# An antibody Fv against a DUF961 protein

The target is a DUF961 domain-containing protein from Bacilli, possibly a single domain of a longer chain. The site consists of strands and adjoining loops, where hydrophobic side chains lie beside charged ones. Every structure here is predicted, and every judgement of binding comes from those models rather than from experiment.

Target sequence: MKYKLNLNNLLSTATEPTTKFIYENGEKTEKISGYAYRLLDLEFGEPVIVVLPKLKEIPVSTYVNVVNAIGTPYKNQNGAVLMSIKADDIRKAN

Starting Fv: VH: EVQLVQSGAEVKKPGASVKVSCKASGYTFTEHFIHWVRQAPGQGLEWIGGIYPSVGVTVYRRKFQGRVTMTADTSTSTVYMELSSLRSEDTAVYYCARFRTFTGEHVWGQGTLVTVSS VL: DVQVTQSPSSLSASVGDRVTITCRSSQSSSSEVYPSTLSWYLHKPGKAPQLLIYEASNRASGVPDRFSGSGSGTDFTLTISSLQPEDFATYYCMQLGRGRRTFGQGTKVEIK

Predicted complex (target, then binder):
Amino acid sequence: MKYKLNLNNLLSTATEPTTKFIYENGEKTEKISGYAYRLLDLEFGEPVIVVLPKLKEIPVSTYVNVVNAIGTPYKNQNGAVLMSIKADDIRKAN
Amino acid sequence: EVQLVQSGAEVKKPGASVKVSCKASGYTFTEHFIHWVRQAPGQGLEWIGGIYPSVGVTVYRRKFQGRVTMTADTSTSTVYMELSSLRSEDTAVYYCARFRTFTGEHVWGQGTLVTVSS
Amino acid sequence: DVQVTQSPSSLSASVGDRVTITCRSSQSSSSEVYPSTLSWYLHKPGKAPQLLIYEASNRASGVPDRFSGSGSGTDFTLTISSLQPEDFATYYCMQLGRGRRTFGQGTKVEIK
Repeated sequence: MKYKLNLNNLLSTATEPTTKFIYENGEKTEKISGYAYRLLDLEFGEPVIVVLPKLKEIPVSTYVNVVNAIGTPYKNQNGAVLMSIKADDIRKAN
Repeated sequence: EVQLVQSGAEVKKPGASVKVSCKASGYTFTEHFIHWVRQAPGQGLEWIGGIYPSVGVTVYRRKFQGRVTMTADTSTSTVYMELSSLRSEDTAVYYCARFRTFTGEHVWGQGTLVTVSS
Repeated sequence: DVQVTQSPSSLSASVGDRVTITCRSSQSSSSEVYPSTLSWYLHKPGKAPQLLIYEASNRASGVPDRFSGSGSGTDFTLTISSLQPEDFATYYCMQLGRGRRTFGQGTKVEIK
């Protein structure tokens, strides 16, 4: 089940985005599927990982809004339910 | 194994400041908030605030705004909490903690007794 | 800040009793990323708090089956189905939300 998320006023970090690659039949290709950004949700004191389709330079320590965030729940190895988040863009708030 | 190890007990006079350390190990220090919680004698647990080490961003409970400062040293994987203008009611055991809201992996330091007395 | 009120403040019980503790917050604990942000802790003097329940109803690793959590929104319950000698302690709920992190005032469970 996919959920539309309202992710506003997150704080950008100095962490460089992680490149995500397309896998074909369990094999990593050189094709890029997206770029994962670590943002901070200060209301919950937790990081949030958001994947964009294109690399974007985001200034550090900047409040941002996530454009068209879509979450897909999944379970990790420990049985905890986590949220995979993909979005169209990350833009400076205000 | 995730561990949080705190500095030793402190005795302070009213009006002084105290700085408690919390050294982390067993995880990627810069990728998690570290929080501080205290318990005064005969009282419940009270959240003070938290810090995200890589950026140095802090969130403080409003009650402590202006008296608390949290810092991090990424080279030693250590966070610090400094509480200024101490009063007798600041006598408490101070804990650092890493909360993993989503996974149930919540780790606490052993606690640091801070005594404020004239 | 979000206010969190536990009930009762204390209770006396015997080994084998069923114990129910409630937690009510002034605002919902749910978020779009974290569906529930309420946790339950056990705390004994001289020890760090021990996590019992996270996300309202999930038992933490190593916590016995007699502990269960339920509830959503503003009303939450911790149940101990059959109290054991090691369960005499003070219990806290903690809400993570718009009021940041707020502990309830605690419920002391004592031997009758």

Antibody residues are marked HC (heavy chain) or LC (light chain), and unmarked residues belong to the target. Numbering runs sequentially along each chain.

In the starting model, CDR-H1 and CDR-H2 cover target Leu11, Thr13, Arg38, Leu40 and Leu42. CDR-L1 and CDR-L3 gather around Phe44, and both chains reach Glu46.

## The CDR-H3 loop

Round 1 puts leucine in place of HC Phe102, whose ring rests on target Leu82. Predicted binding is about the same, and the mutation is not kept. The variant cannot be placed reliably on the target, so what the leucine touches is unknown.

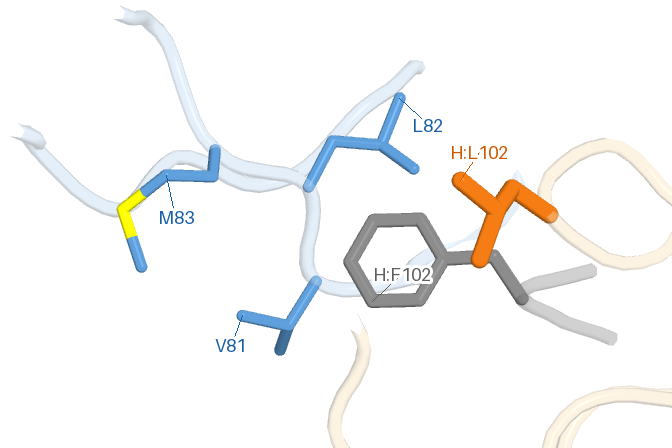
Leucine in place of HC Phe102 near target Val81, Leu82 and Met83, with the old side chain gray, the new one orange and target residues blue. Only one of the repeated predictions is pictured each time, with dashes for its possible hydrogen bonds; the description keeps to bonds found in a majority of the models.

Round 2 tries leucine in place of HC Phe99, which only grazes Glu46. The variant is a comparable predicted binder, so the starting design stands. Leucine is just as peripheral, and although HC Thr101 loses a hydrogen bond to Glu46, the ring appears to contribute little.

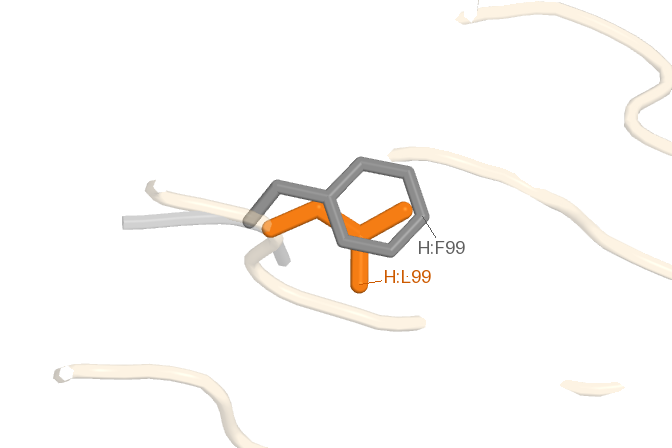
Leucine in place of HC Phe99, with no target residue near enough to draw.

## The light-chain loops, Phe44 and the neighbouring strands

In round 3, asparagine takes the place of LC Leu96, a CDR-L3 residue lying against Phe44. This gives a better predicted binder, which becomes the best design so far. Asparagine still meets Phe44 and also hydrogen-bonds to its backbone. The gain need not come from that bond, since removing a bulky, nonpolar side chain from beside polar backbone may be enough.

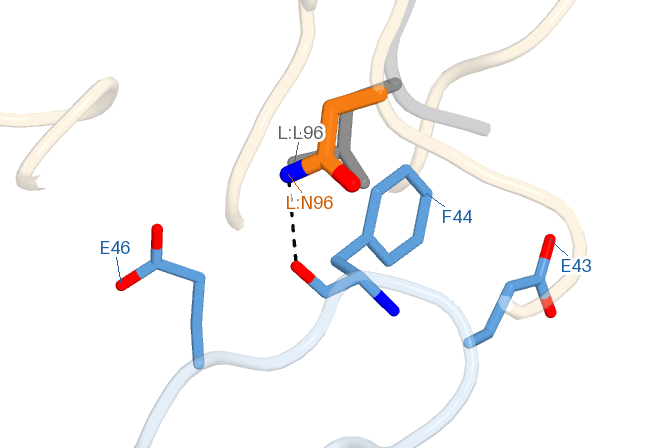
Asparagine in place of LC Leu96, with target Glu43, Phe44 and Glu46.

Round 4 sets phenylalanine in place of LC Gly99, whose backbone hydrogen-bonds to that of Glu43. The result is a far poorer predicted binder and is dropped. No dependable bound arrangement emerges. Where two backbones approach so closely, there is probably no room for a ring.

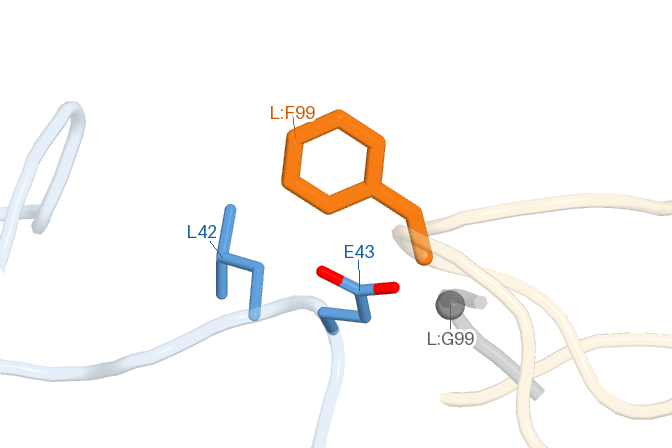
Phenylalanine in place of LC Gly99, with target Leu42 and Glu43.

Round 5 introduces leucine in place of LC Val33, which just reaches Leu5, Leu7 and Ile85 from CDR-L1. The variant is a far better predicted binder and is carried forward. Leucine settles against those residues as well as Val48 and Met83, while HC Glu31 gives up a backbone hydrogen bond to Arg38. The longer side chain seems to fill a hydrophobic patch on the strands, burying surface that valine leaves uncovered.

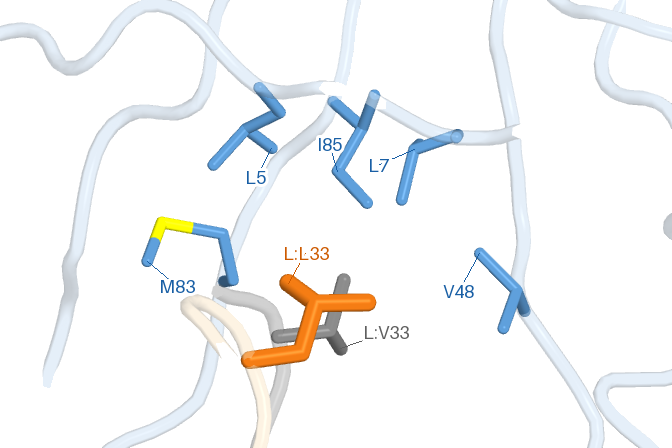
Leucine in place of LC Val33, with target Leu5, Leu7, Val48, Met83 and Ile85.

Round 6 has proline in place of LC Ser30, which brushes Phe44. A far poorer predicted binder results, and serine stays. The model gives no trustworthy placement. Proline restricts the backbone and lacks an amide hydrogen, so it may distort the loop that presents LC Leu33.

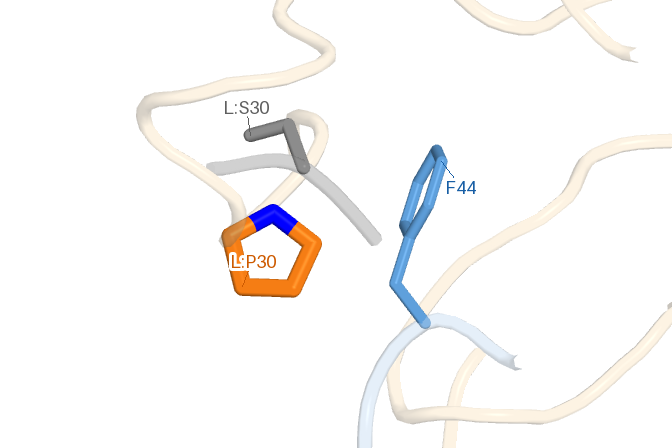
Proline in place of LC Ser30, beside target Phe44.

Round 7 tests asparagine in place of LC Arg98, which is hydrogen-bonded to Glu43 backbone to backbone. As a predicted binder it is level with the best design so far, which is retained. The bond survives, as might be expected of a contact that uses no side chain, though HC Tyr52 comes away from Thr13.

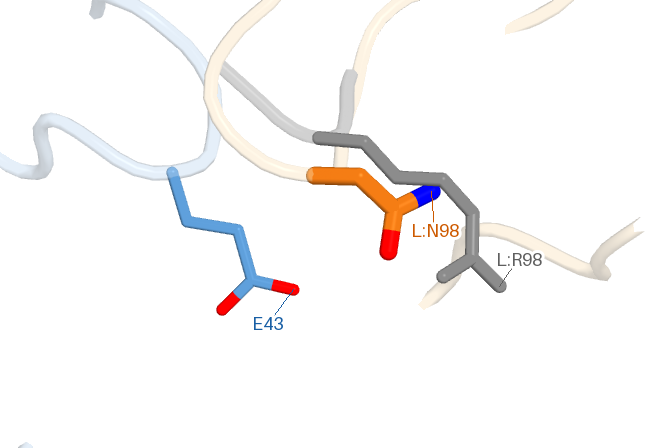
Asparagine in place of LC Arg98, beside target Glu43.

In round 8, aspartate stands in place of LC Tyr34, whose ring lies against Phe44 and Glu46. This is a much poorer predicted binder and is set aside. Its position on the target is uncertain. The mutation probably costs both by removing aromatic packing and by bringing a negative charge near Glu46.

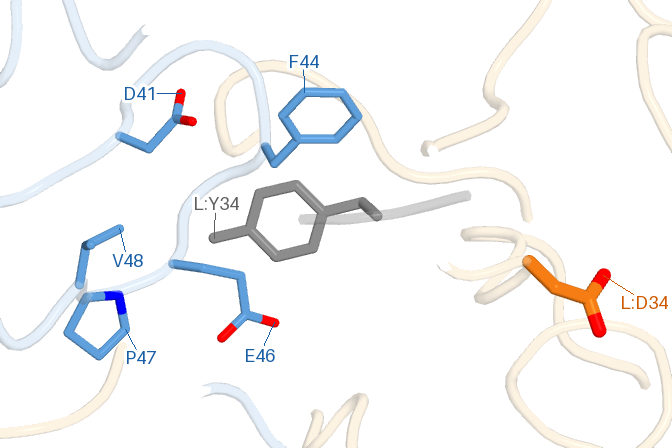
Aspartate in place of LC Tyr34, laid onto the earlier design's pose, with target Asp41, Phe44, Glu46, Pro47 and Val48.

## CDR-H3 and the Leu82 strand

Round 9 puts alanine in place of HC Phe102, the ring that sits on Leu82. The variant is a better predicted binder and becomes the best design so far. Alanine only skims Ala80, Val81 and Leu82, but the framework residue LC Tyr54 now rests on Ala80. Since leucine here brought no gain, a much smaller side chain may be what lets the neighbouring surfaces close together.

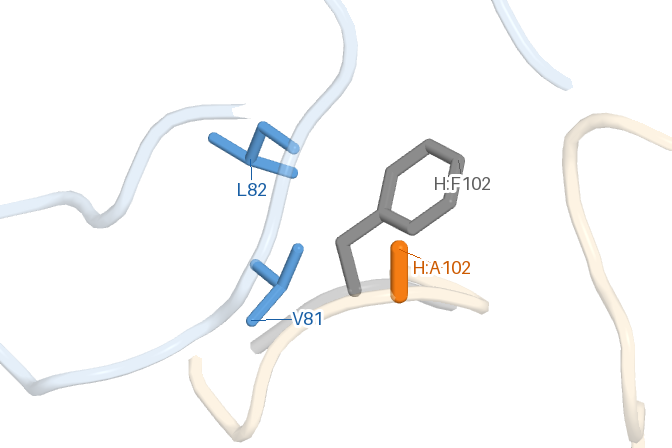
Alanine in place of HC Phe102, with target Val81 and Leu82.

## CDR-L3 along Glu43 and Phe44

Round 10 tries alanine in place of LC Asn96, which touches Phe44 and hydrogen-bonds to its backbone. Predicted binding hardly moves, and asparagine is kept. Alanine has no such bond and little contact with Phe44, which suggests that the earlier gain here owes more to losing leucine than to adding a hydrogen bond.

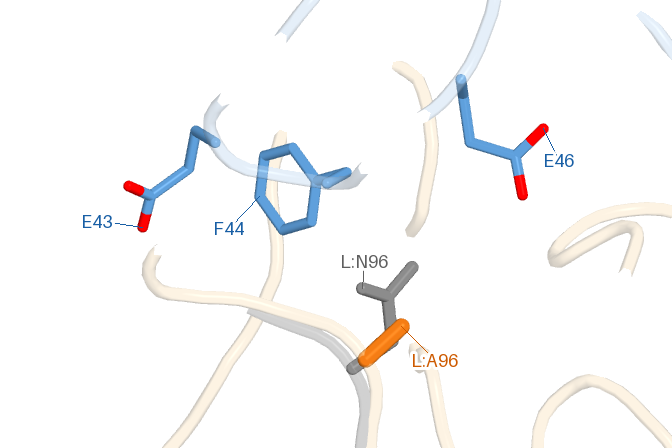
Alanine in place of LC Asn96, with target Glu43, Phe44 and Glu46.

Round 11 brings serine in place of LC Gly97, which is in faint contact with Glu43 and Phe44. The mutation makes a poorer predicted binder and goes no further. Serine grazes only Glu43, LC Arg101 loses its hydrogen bond to the Phe44 backbone, and HC Val57 leaves Leu11. Glycine may permit a loop shape that even a small side chain disturbs.

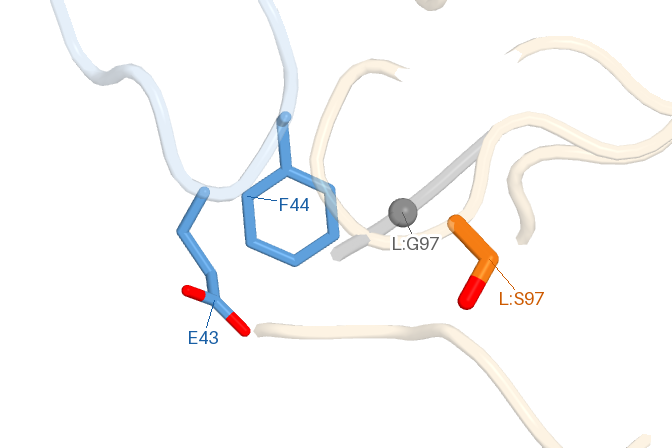
Serine in place of LC Gly97, with target Glu43 and Phe44.

In round 12, tyrosine goes in place of LC Arg98, a backbone partner of Glu43. The variant is neither a better nor a poorer predicted binder and is not adopted. The backbone bond persists, and a salt bridge from HC Arg100 to Glu46 disappears without evident cost.

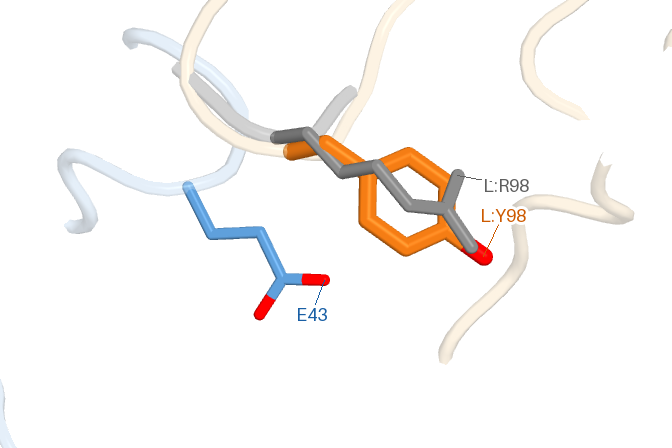
Tyrosine in place of LC Arg98, beside target Glu43.

Round 13 uses lysine in place of LC Arg98, at the same backbone contact with Glu43. It yields an equivalent predicted binder, so arginine remains. The bond again holds. With neutral, aromatic and basic side chains all faring alike, this position seems to act through its main chain.

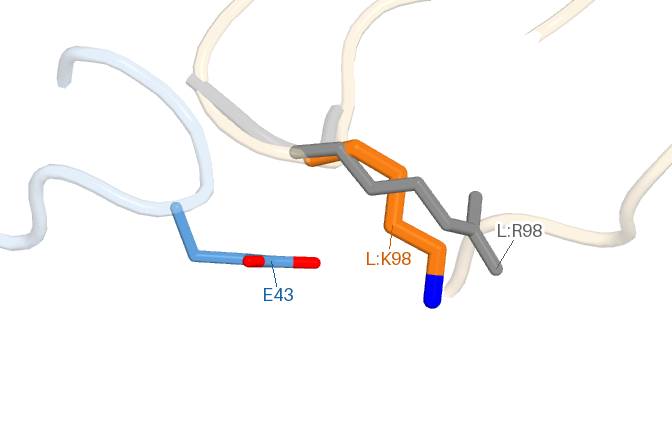
Lysine in place of LC Arg98, beside target Glu43.

## The heavy chain over target Arg38 to Glu46

Round 14 places aspartate at HC Glu31, which leans on Arg38 and forms a salt bridge with it. Predicted binding is essentially unchanged, and glutamate stays. Aspartate keeps both interactions and adds a backbone hydrogen bond to Arg38, while HC Val57 loses Leu11. Either length of acid apparently serves.

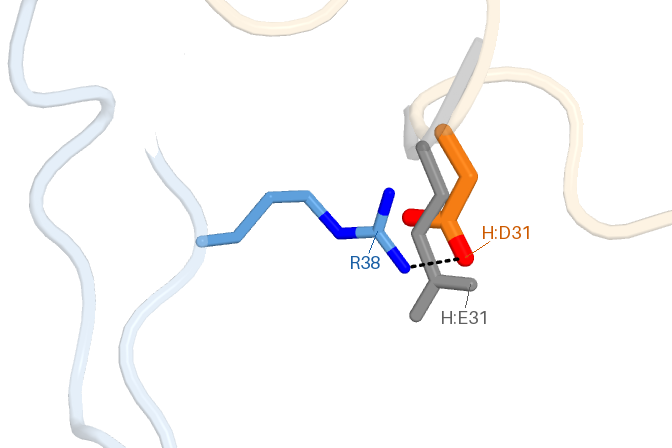
Aspartate in place of HC Glu31, beside target Arg38.

Round 15 examines serine in place of HC Arg100, which forms a salt bridge with Glu46. The outcome is a similar predicted binder, and the best design so far stands. Serine scarcely reaches Glu46, while HC Phe33 and HC Tyr52 gain contact with Pro47. That packing may offset the lost bridge, or the bridge may add little because Glu46 has other partners.

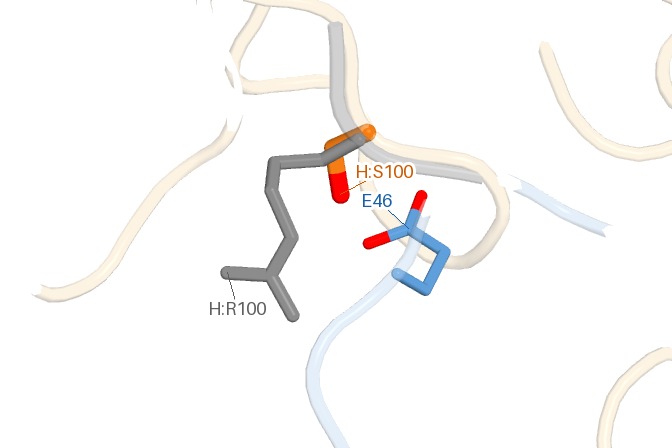
Serine in place of HC Arg100, beside target Glu46.

Round 16 sets isoleucine in place of HC Phe33, which covers Leu40, Leu42 and Gly45. The variant is about as good a predicted binder and is not taken up. Isoleucine retains only Gly45, HC Val57 loses Leu11 and Leu42, and LC Leu33 loses Val48. However, HC Tyr52 picks up Leu42 and Gly45, and HC His32 meets Pro47, so neighbours may compensate.

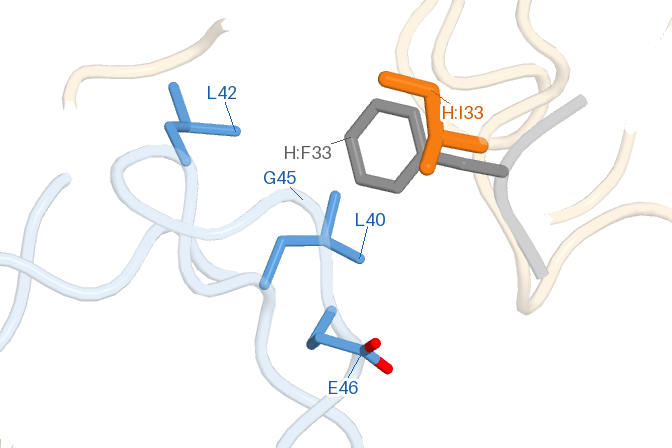
Isoleucine in place of HC Phe33, with target Leu40, Leu42, Gly45 and Glu46.

## The whole interface

The best design overall is that of round 9, which combines LC Asn96, LC Leu33 and HC Ala102. It is a far better predicted binder than the starting Fv, and its interface is modelled with confidence.

Final Fv: VH: EVQLVQSGAEVKKPGASVKVSCKASGYTFTEHFIHWVRQAPGQGLEWIGGIYPSVGVTVYRRKFQGRVTMTADTSTSTVYMELSSLRSEDTAVYYCARFRTATGEHVWGQGTLVTVSS VL: DVQVTQSPSSLSASVGDRVTITCRSSQSSSSELYPSTLSWYLHKPGKAPQLLIYEASNRASGVPDRFSGSGSGTDFTLTISSLQPEDFATYYCMQNGRGRRTFGQGTKVEIK

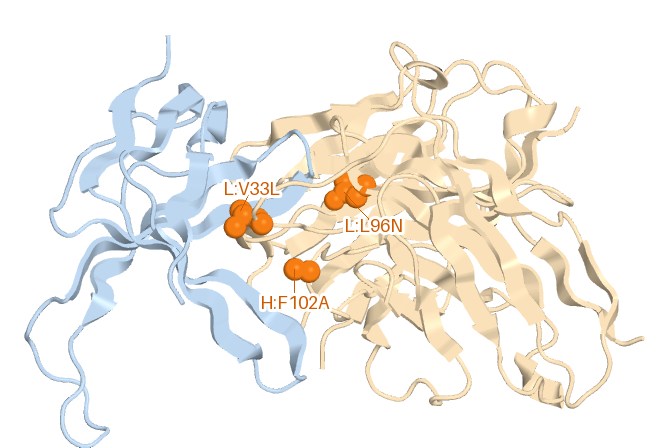
The final complex, with the target pale blue, the binder pale orange and the side chains that differ from the start as orange spheres.

The predictions favor a binder anchored by CDR-L1. LC position 33 does best with a hydrophobic side chain long enough to reach into the patch of Leu7, Val48, Met83 and Ile85, and LC position 34 with its tyrosine against Phe44 and Glu46. CDR-L3 holds the target backbone at Glu43 and Phe44, while LC Arg101 and HC Thr101 engage Glu46, although neither of these two was varied. Less bulk is favored elsewhere: alanine at HC position 102, and asparagine or alanine at LC position 96. Either acid suits HC position 31 opposite Arg38, and LC position 98 and HC positions 33, 99 and 100 tolerate the replacements tried.

The models argue against adding side chains at LC Gly97 or LC Gly99, putting proline at LC position 30, or placing an acid at LC position 34 beside target Glu46.